The target is the ribosome maturation factor RimM from a Bacteroidota bacterium, a protein that helps the small ribosomal subunit mature. The binder covers a patch built from neighbouring strands, a short stretch of helix and a loop near the chain's end. Greasy and aromatic side chains fill much of it, with acidic ones dotted among them.

The binder is a 75-residue minibinder that meets this patch with its first and fourth helices. Every structure and every binding outcome here is computed; nobody has measured any of them in the lab.

Target sequence: MDPLYENFITVGKIGKPFGVKGYFNVIPYTDFPERFLNVKSLYLYNENKKIFIKNKDFFIYNIEDVIVNSEKIRMKFSDYNSIDEIKNLINLYLLIEEKNKHIPESGKPYYYELIDLKAFNGEDYLGHITGIENYGSDDLLKIQLTSGKEILIPYINEFIKEINLKNKTIRLNLIEGFLNN

Starting binder: SKKKKVKITIKVIKKFLPFYTESASSKIKKIIKKGELSEKEIDELKEIIENGVKGDSPEVQNPKDTLLNLLKGLQ

Backbone model:
Amino acid sequence: MDPLYENFITVGKIGKPFGVKGYFNVIPYTDFPERFLNVKSLYLYNENKKIFIKNKDFFIYNIEDVIVNSEKIRMKFSDYNSIDEIKNLINLYLLIEEKNKHIPESGKPYYYELIDLKAFNGEDYLGHITGIENYGSDDLLKIQLTSGKEILIPYINEFIKEINLKNKTIRLNLIEGFLNN
Amino acid sequence: SKKKKVKITIKVIKKFLPFYTESASSKIKKIIKKGELSEKEIDELKEIIENGVKGDSPEVQNPKDTLLNLLKGLQ
């Protein structure tokens, strides 16, 4: 085993190619697959040979795009723009350095920290966050209402009044008409 | 203000574009591109959204009613 491996977290595995422009499906190996939305770069590991795979003269792979929704996780590396360029990456493991597991925008929580927060609109309890979905570059909070129904709420500053990770609450300020009350 | 509500409504419309047909999405993008909405444009959006939904998913709220309510609130 490579002794540097102990400083890494396995977050997934590269699956089949998607499209012809270098996107691939990701099989998640984390309980919080939305964390891929916070990852900017990572390493590839061959489990059978117990080695990290080089990206030319380096080991780091820069992530150009990530799509996470209820049905799929898809990823594209910078400078990998065709099926031929990614075909040898299939079935390699996606690893991140443990020190880099916390890379949100300044002042914002990691997406996995949003899961299970109690959601309020003003003082009205709505339910809790069950996930974050992304359909391209746009983030949507998935909330399970007290009725059991799920809704998608745009994750925009205009809708966020407060996030309190200690109390596990998120307070929203939704515009009139959004909830169809 | 009405200007602020229009701006936020356009942001919400953009976030839900993947839930509509490509034809409907293309029409919506053209209308919202300038960042403001006339009464005629609001009426056009309501019709496009009413008819341009890909299909209902029992597992996820279809945004159609949400967007229609927001657009009604601008008038």

In the starting model, helix 1 of the binder lays Phe16 and Phe19 over the target's Leu140 and Leu152. Phe16 also reaches Pro154, and Phe19 reaches Tyr135. Binder Lys11 and Lys15 form salt bridges with target Glu158 and Asp138. On helix 4, Leu70 sits against Ile175, Gly177 and Phe178 of the target's end loop. This design is the first lead.

## Candidate 1: Pro18Thr

Change: Pro18Thr, on helix 1. Predicted effect on the binder's hold on the target: looser. The starting design stays the current lead.

Pro18 rests on the target's Tyr135, and Thr18 still does. Elsewhere, binder Val12 loses its contact with Pro154, and Asn69 loses its hydrogen bond to Asn180. Threonine's added polarity may suit the aromatic neighbour less well than proline's greasy ring.

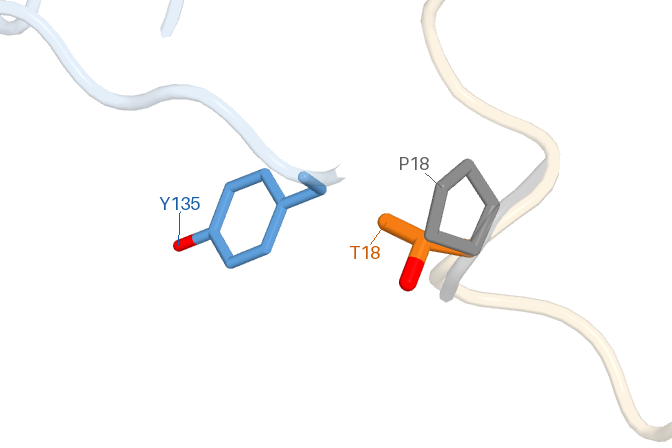
Close-up of Pro18Thr beside the target's Tyr135, with the old side chain in gray, the new one in orange and the target in blue. The close-ups each come from a single predicted structure, whose polar contacts are dashed; only those that persist from model to model count as bonds in the text.

## Candidate 2: Phe19Met

With Phe19Met, binding is predicted to come out weaker than for the current lead, which is still the starting design.

Phe19, on helix 1, packs against Tyr135, Leu140 and Leu152 of the target. With methionine there, the model settles on no trustworthy placement, so the new contacts can't be read. Methionine is greasy but not aromatic, and the loss of the flat ring is a plausible cause.

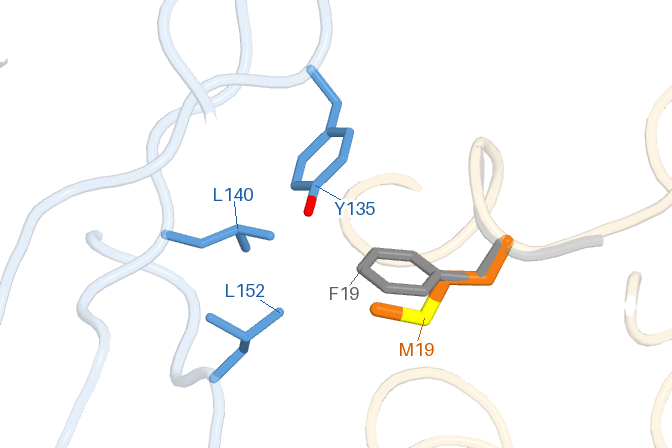
Close-up of Phe19Met laid onto the earlier design's pose, with target residues Tyr135, Leu140 and Leu152.

## Candidate 3: Leu70Tyr

Tagged Leu70Tyr, the binder is now predicted to bind the target far less readily. The starting design remains the lead.

Leu70 is the helix 4 residue that touches the target's Ile175, Gly177 and Phe178. The modelled complex with tyrosine is too uncertain to show what replaces those contacts. Tyrosine is much larger than leucine and carries a polar hydroxyl, so it may simply not fit the space leucine fills.

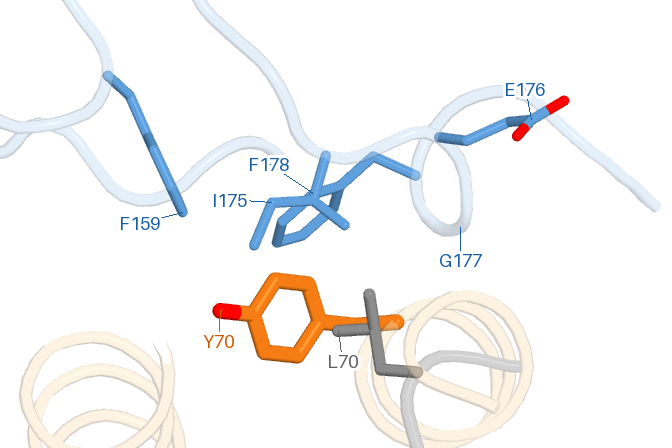
Close-up of Leu70Tyr with target residues Phe159, Ile175, Glu176, Gly177 and Phe178.

## Candidate 4: Leu70Glu

Leu70Glu on the binder: predicted binding well down vs. the current lead, again the starting design.

This is the same helix 4 position against the same three target residues, and again no reliable pose emerges. Here size is less of an issue than charge. Glutamate is likely to be a poor partner for greasy Ile175 and Phe178, which offer its negative charge nothing in return.

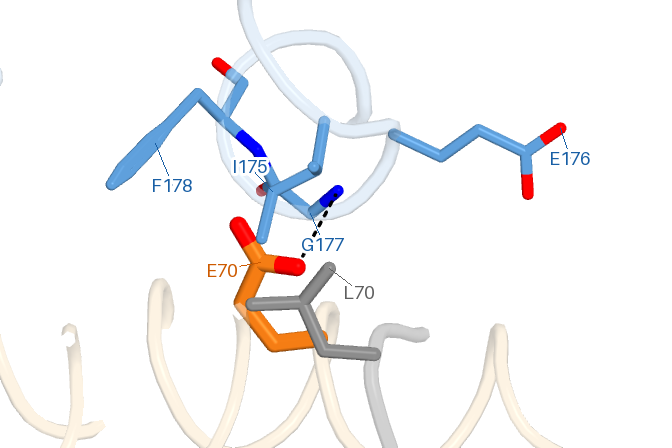
Close-up of Leu70Glu with target residues Ile175, Glu176, Gly177 and Phe178.

## Candidate 5: Lys11Tyr with Pro18Phe

Change: Lys11Tyr and Pro18Phe, both on helix 1. Predicted effect on the hold: much looser. The lead does not move.

Before the swaps, Lys11 pairs with the target's Glu158 through a salt bridge, and Pro18 sits on Tyr135. Afterwards the model can't place the binder with confidence. Tyrosine has no positive charge to offer Glu158, which may be part of the trouble, but the two swaps arrive together and nothing here separates their effects.

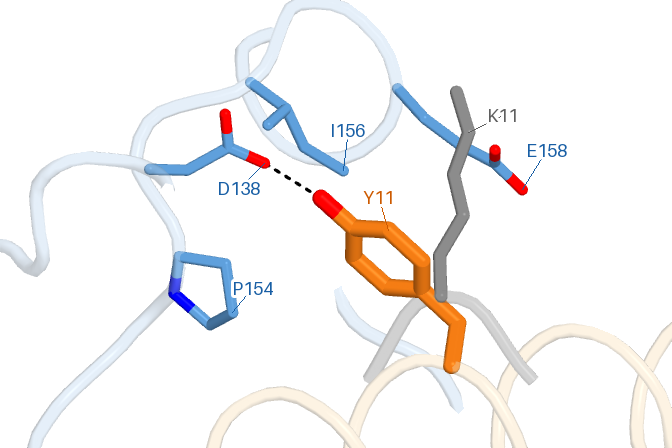
Close-up of Lys11Tyr, one of the two swaps, with target residues Asp138, Pro154, Ile156 and Glu158.

## Candidate 6: Glu59Asn

With Glu59Asn, predicted binding comes out about equal to that of the current lead, so the starting design is kept.

Glu59 is on helix 4 and has no steady contact with the target. Asn59 manages only a glancing touch on the target's Glu150, while binder Asn69 picks up packing on Gly177. A side chain that does little at the interface can probably be exchanged at little cost.

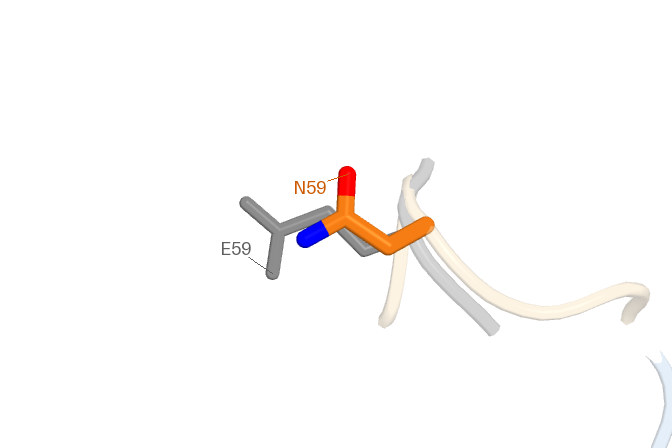
Close-up of Glu59Asn, where no target residue lies close enough to be drawn.

## Candidate 7: Phe19Leu

Tagged Phe19Leu, the binder is predicted to bind the target less readily than the lead, still the starting design.

This swap returns to the helix 1 phenylalanine that meets Tyr135, Leu140 and Leu152. Leucine, like methionine before it, is greasy without being aromatic, and it too leaves the model without a dependable pose. The shared shortfall suggests that the ring itself matters here, beyond greasiness alone.

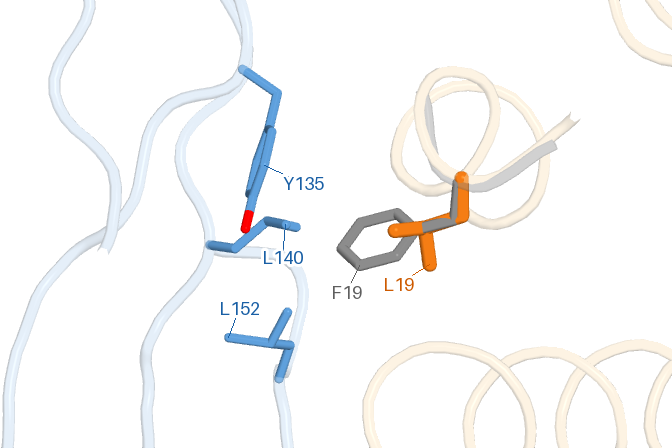
Close-up of Phe19Leu laid onto the earlier design's pose, with target residues Tyr135, Leu140 and Leu152.

## Candidate 8: Gly73Val

Gly73Val on the binder: predicted binding up vs. the current lead. The swap is carried forward, and this design becomes the new lead.

Gly73, near the end of helix 4, has no side chain to offer and no steady contact with the target. Val73 packs on the target's Glu176. Nearby, binder Asn62 now touches Ile151, and Asn69 packs on Gly177 and hydrogen-bonds to its backbone. The likely gain is extra contact surface where there was none.

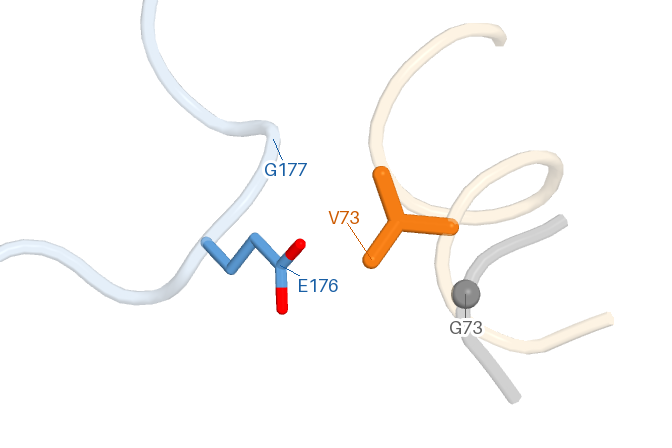
Close-up of Gly73Val with target residues Glu176 and Gly177.

## Candidate 9: Lys5Thr

Change: Lys5Thr, tried on the Gly73Val lead. Predicted effect on the hold: neither tighter nor looser. The lead stays as it is.

In that lead, Lys5 on helix 1 forms a salt bridge with the target's Glu176. Threonine is too short and uncharged to replace it, and it makes no steady contact. Binder Asn62 also loses its touch on Ile151. That this costs so little suggests the salt bridge contributes little, though the contacts don't say why.

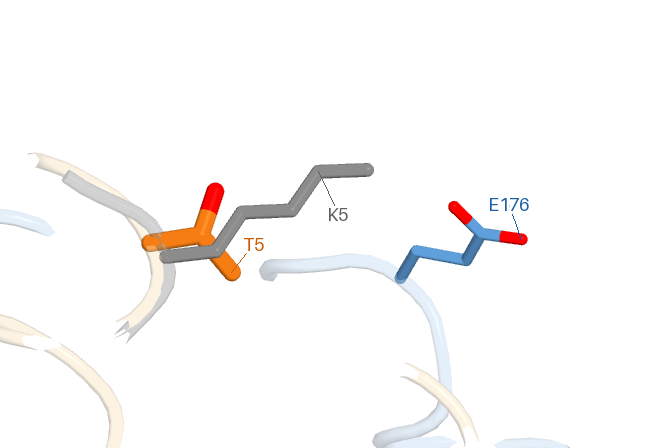
Close-up of Lys5Thr with the target's Glu176.

## Candidate 10: Pro63Ile with Leu70Gln

With Pro63Ile and Leu70Gln together, binding is predicted to come out far weaker than for the current lead, which remains the Gly73Val design.

Both positions are on helix 4. Pro63 only grazes the target's Leu152, whereas Leu70 packs on Ile175, Gly177 and Phe178. No confident arrangement survives the pair. Glutamine's polar end probably sits badly among those greasy neighbours, as glutamate's charge seemed to, but the share owed to Pro63Ile can't be told apart.

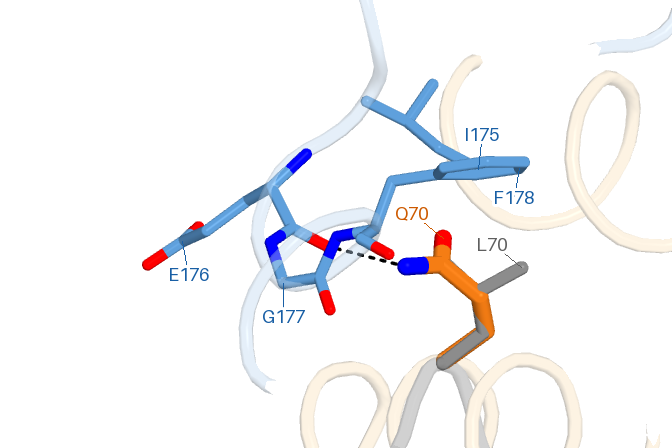
Close-up of Leu70Gln, one of the two swaps, with target residues Ile175, Glu176, Gly177 and Phe178.

## Candidate 11: Asn62Gln

Tagged Asn62Gln, the binder is now predicted to bind the target more readily. This swap joins Gly73Val in the new lead.

Asn62 on helix 4 packs on the target's Ile151. Gln62 keeps that contact and adds a hydrogen bond to the backbone of Leu152. Glutamine carries the same amide group on a longer side chain, and the extra reach is a reasonable explanation for the new bond.

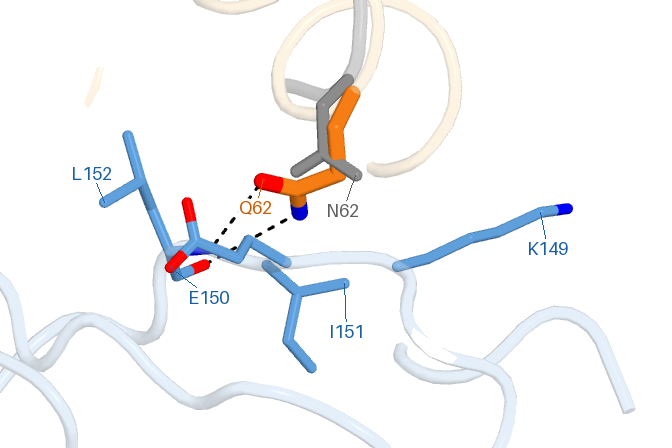
Close-up of Asn62Gln with target residues Lys149, Glu150, Ile151 and Leu152.

## Candidate 12: Gln62Met

Gln62Met on the binder: predicted binding down vs. the current lead, so Gln62 is retained.

Methionine is about as long as glutamine and still packs on the target's Ile151. What it can't do is make the hydrogen bond to the backbone of Leu152, and that bond disappears. With the packing contact unchanged, the missing polar group is the likeliest reason.

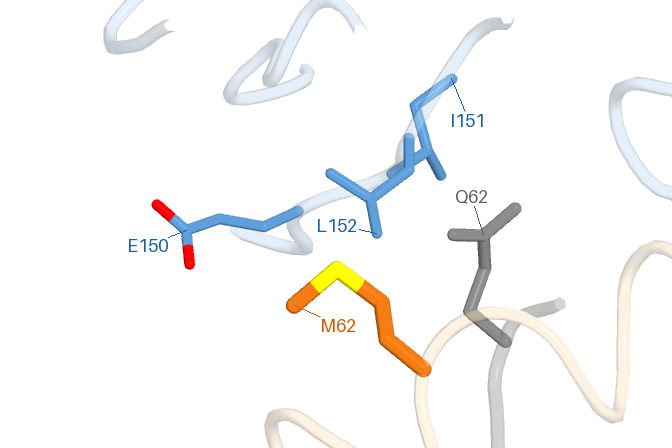
Close-up of Gln62Met with target residues Glu150, Ile151 and Leu152.

## Candidate 13: Phe16Met

Change: Phe16Met, on helix 1. Predicted effect on the hold: much looser. The lead with Val73 and Gln62 stands.

Phe16 packs on the target's Leu140, Leu152 and Pro154. Met16 holds on to Pro154 alone. Binder Lys11 gains a contact with Ile156, which evidently doesn't make up the difference. Methionine is slimmer and lacks the broad ring, so it probably covers too little of this greasy surface.

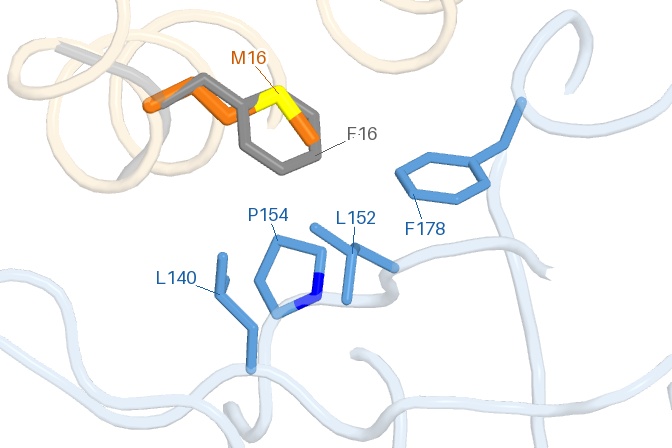
Close-up of Phe16Met with target residues Leu140, Leu152, Pro154 and Phe178.

## Candidate 14: Glu59Lys with Asp65Gly

With Glu59Lys and Asp65Gly, both on helix 4, predicted binding comes out about equal to the current lead's, and neither swap is kept.

Glu59 lightly brushes Tyr135 and Leu152 of the target. Lys59 gains a salt bridge with Glu133 and a hydrogen bond to Tyr135, as its positive charge would allow. Residue 65 has no steady target contact before or after. Why the new polar contacts bring no predicted gain isn't clear from the model, and Asp65Gly could be masking one.

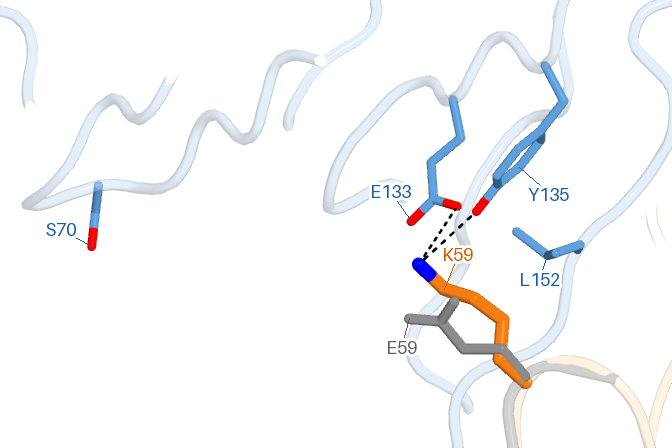
Close-up of Glu59Lys, one of the two swaps, with target residues Ser70, Glu133, Tyr135 and Leu152.

## Candidate 15: Thr66Ser with Leu70Ile

Tagged Thr66Ser and Leu70Ile, the binder is predicted to bind the target more readily than the lead. Both helix 4 swaps are carried forward.

Thr66 packs on the target's Phe178; Ser66 does too, and adds a hydrogen bond to that residue's backbone. Ile70 keeps all of Leu70's contacts, with Ile175, Gly177 and Phe178. Binder Phe16 gains Phe178, while Ile8 loses Phe159. The new hydrogen bond may help, but the swaps were never tried apart, so neither can claim the gain.

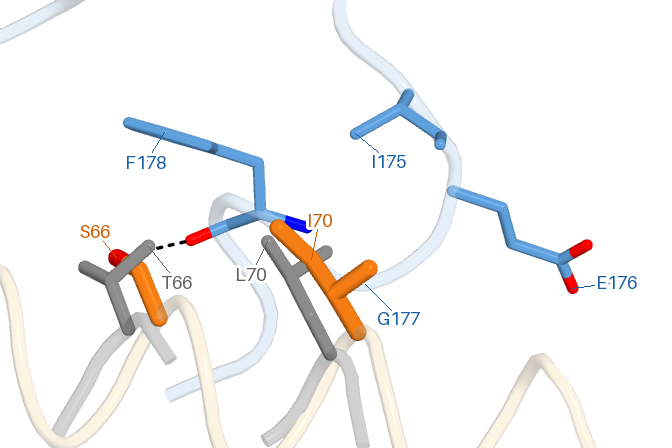
Close-up of Thr66Ser and Leu70Ile with target residues Ile175, Glu176, Gly177 and Phe178.

## The design that comes out on top

The last lead is the overall best. It carries Gln62, Ser66, Ile70 and Val73, and is predicted to bind far better than the starting design, with a confidently modelled interface.

Final binder: SKKKKVKITIKVIKKFLPFYTESASSKIKKIIKKGELSEKEIDELKEIIENGVKGDSPEVQQPKDSLLNILKVLQ

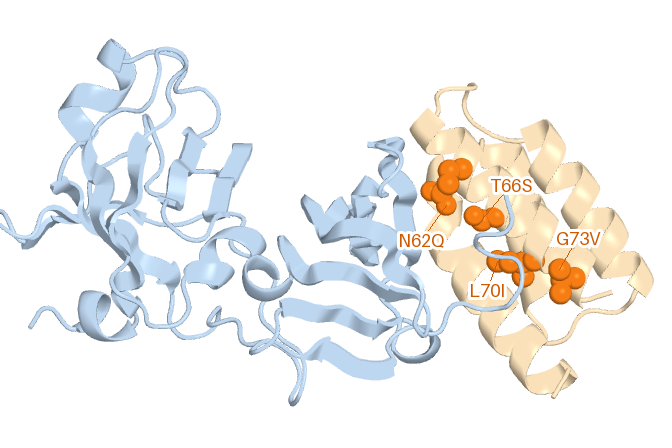
The whole final complex, with the target in pale blue, the binder in pale orange and the side chains that differ from the start as orange spheres.

## What this target wants from a binder

The predictions favor a greasy, aromatic helix 1. Phenylalanine at 16 and 19 covers the target's Leu140 and its neighbours, and the smaller, non-aromatic side chains tried there all do worse. Proline at 18 is favored over threonine against Tyr135; phenylalanine there was seen only alongside Lys11Tyr, so its own effect is open. Lysines at 11 and 15 match the acidic Glu158 and Asp138, but Lys11 was tested only in that same pair and Lys15 not at all.

On helix 4, position 70 calls for a mid-sized greasy side chain facing Ile175 and Phe178. Leucine and isoleucine both serve, while tyrosine and glutamate are predicted to be very costly, and glutamine looks poor too, though it came with a second swap. Position 62 favors a side chain long enough to reach the backbone of Leu152 and polar enough to bond with it. Valine at 73 is favored over glycine, and serine at 66 looks promising but unproven on its own.

Charge placed at the edge seems to matter less: losing Lys5's salt bridge, or gaining one at 59, leaves the prediction about where it was. What the predictions warn against most is putting polarity or bulk at 70, or trimming the aromatic rings of helix 1.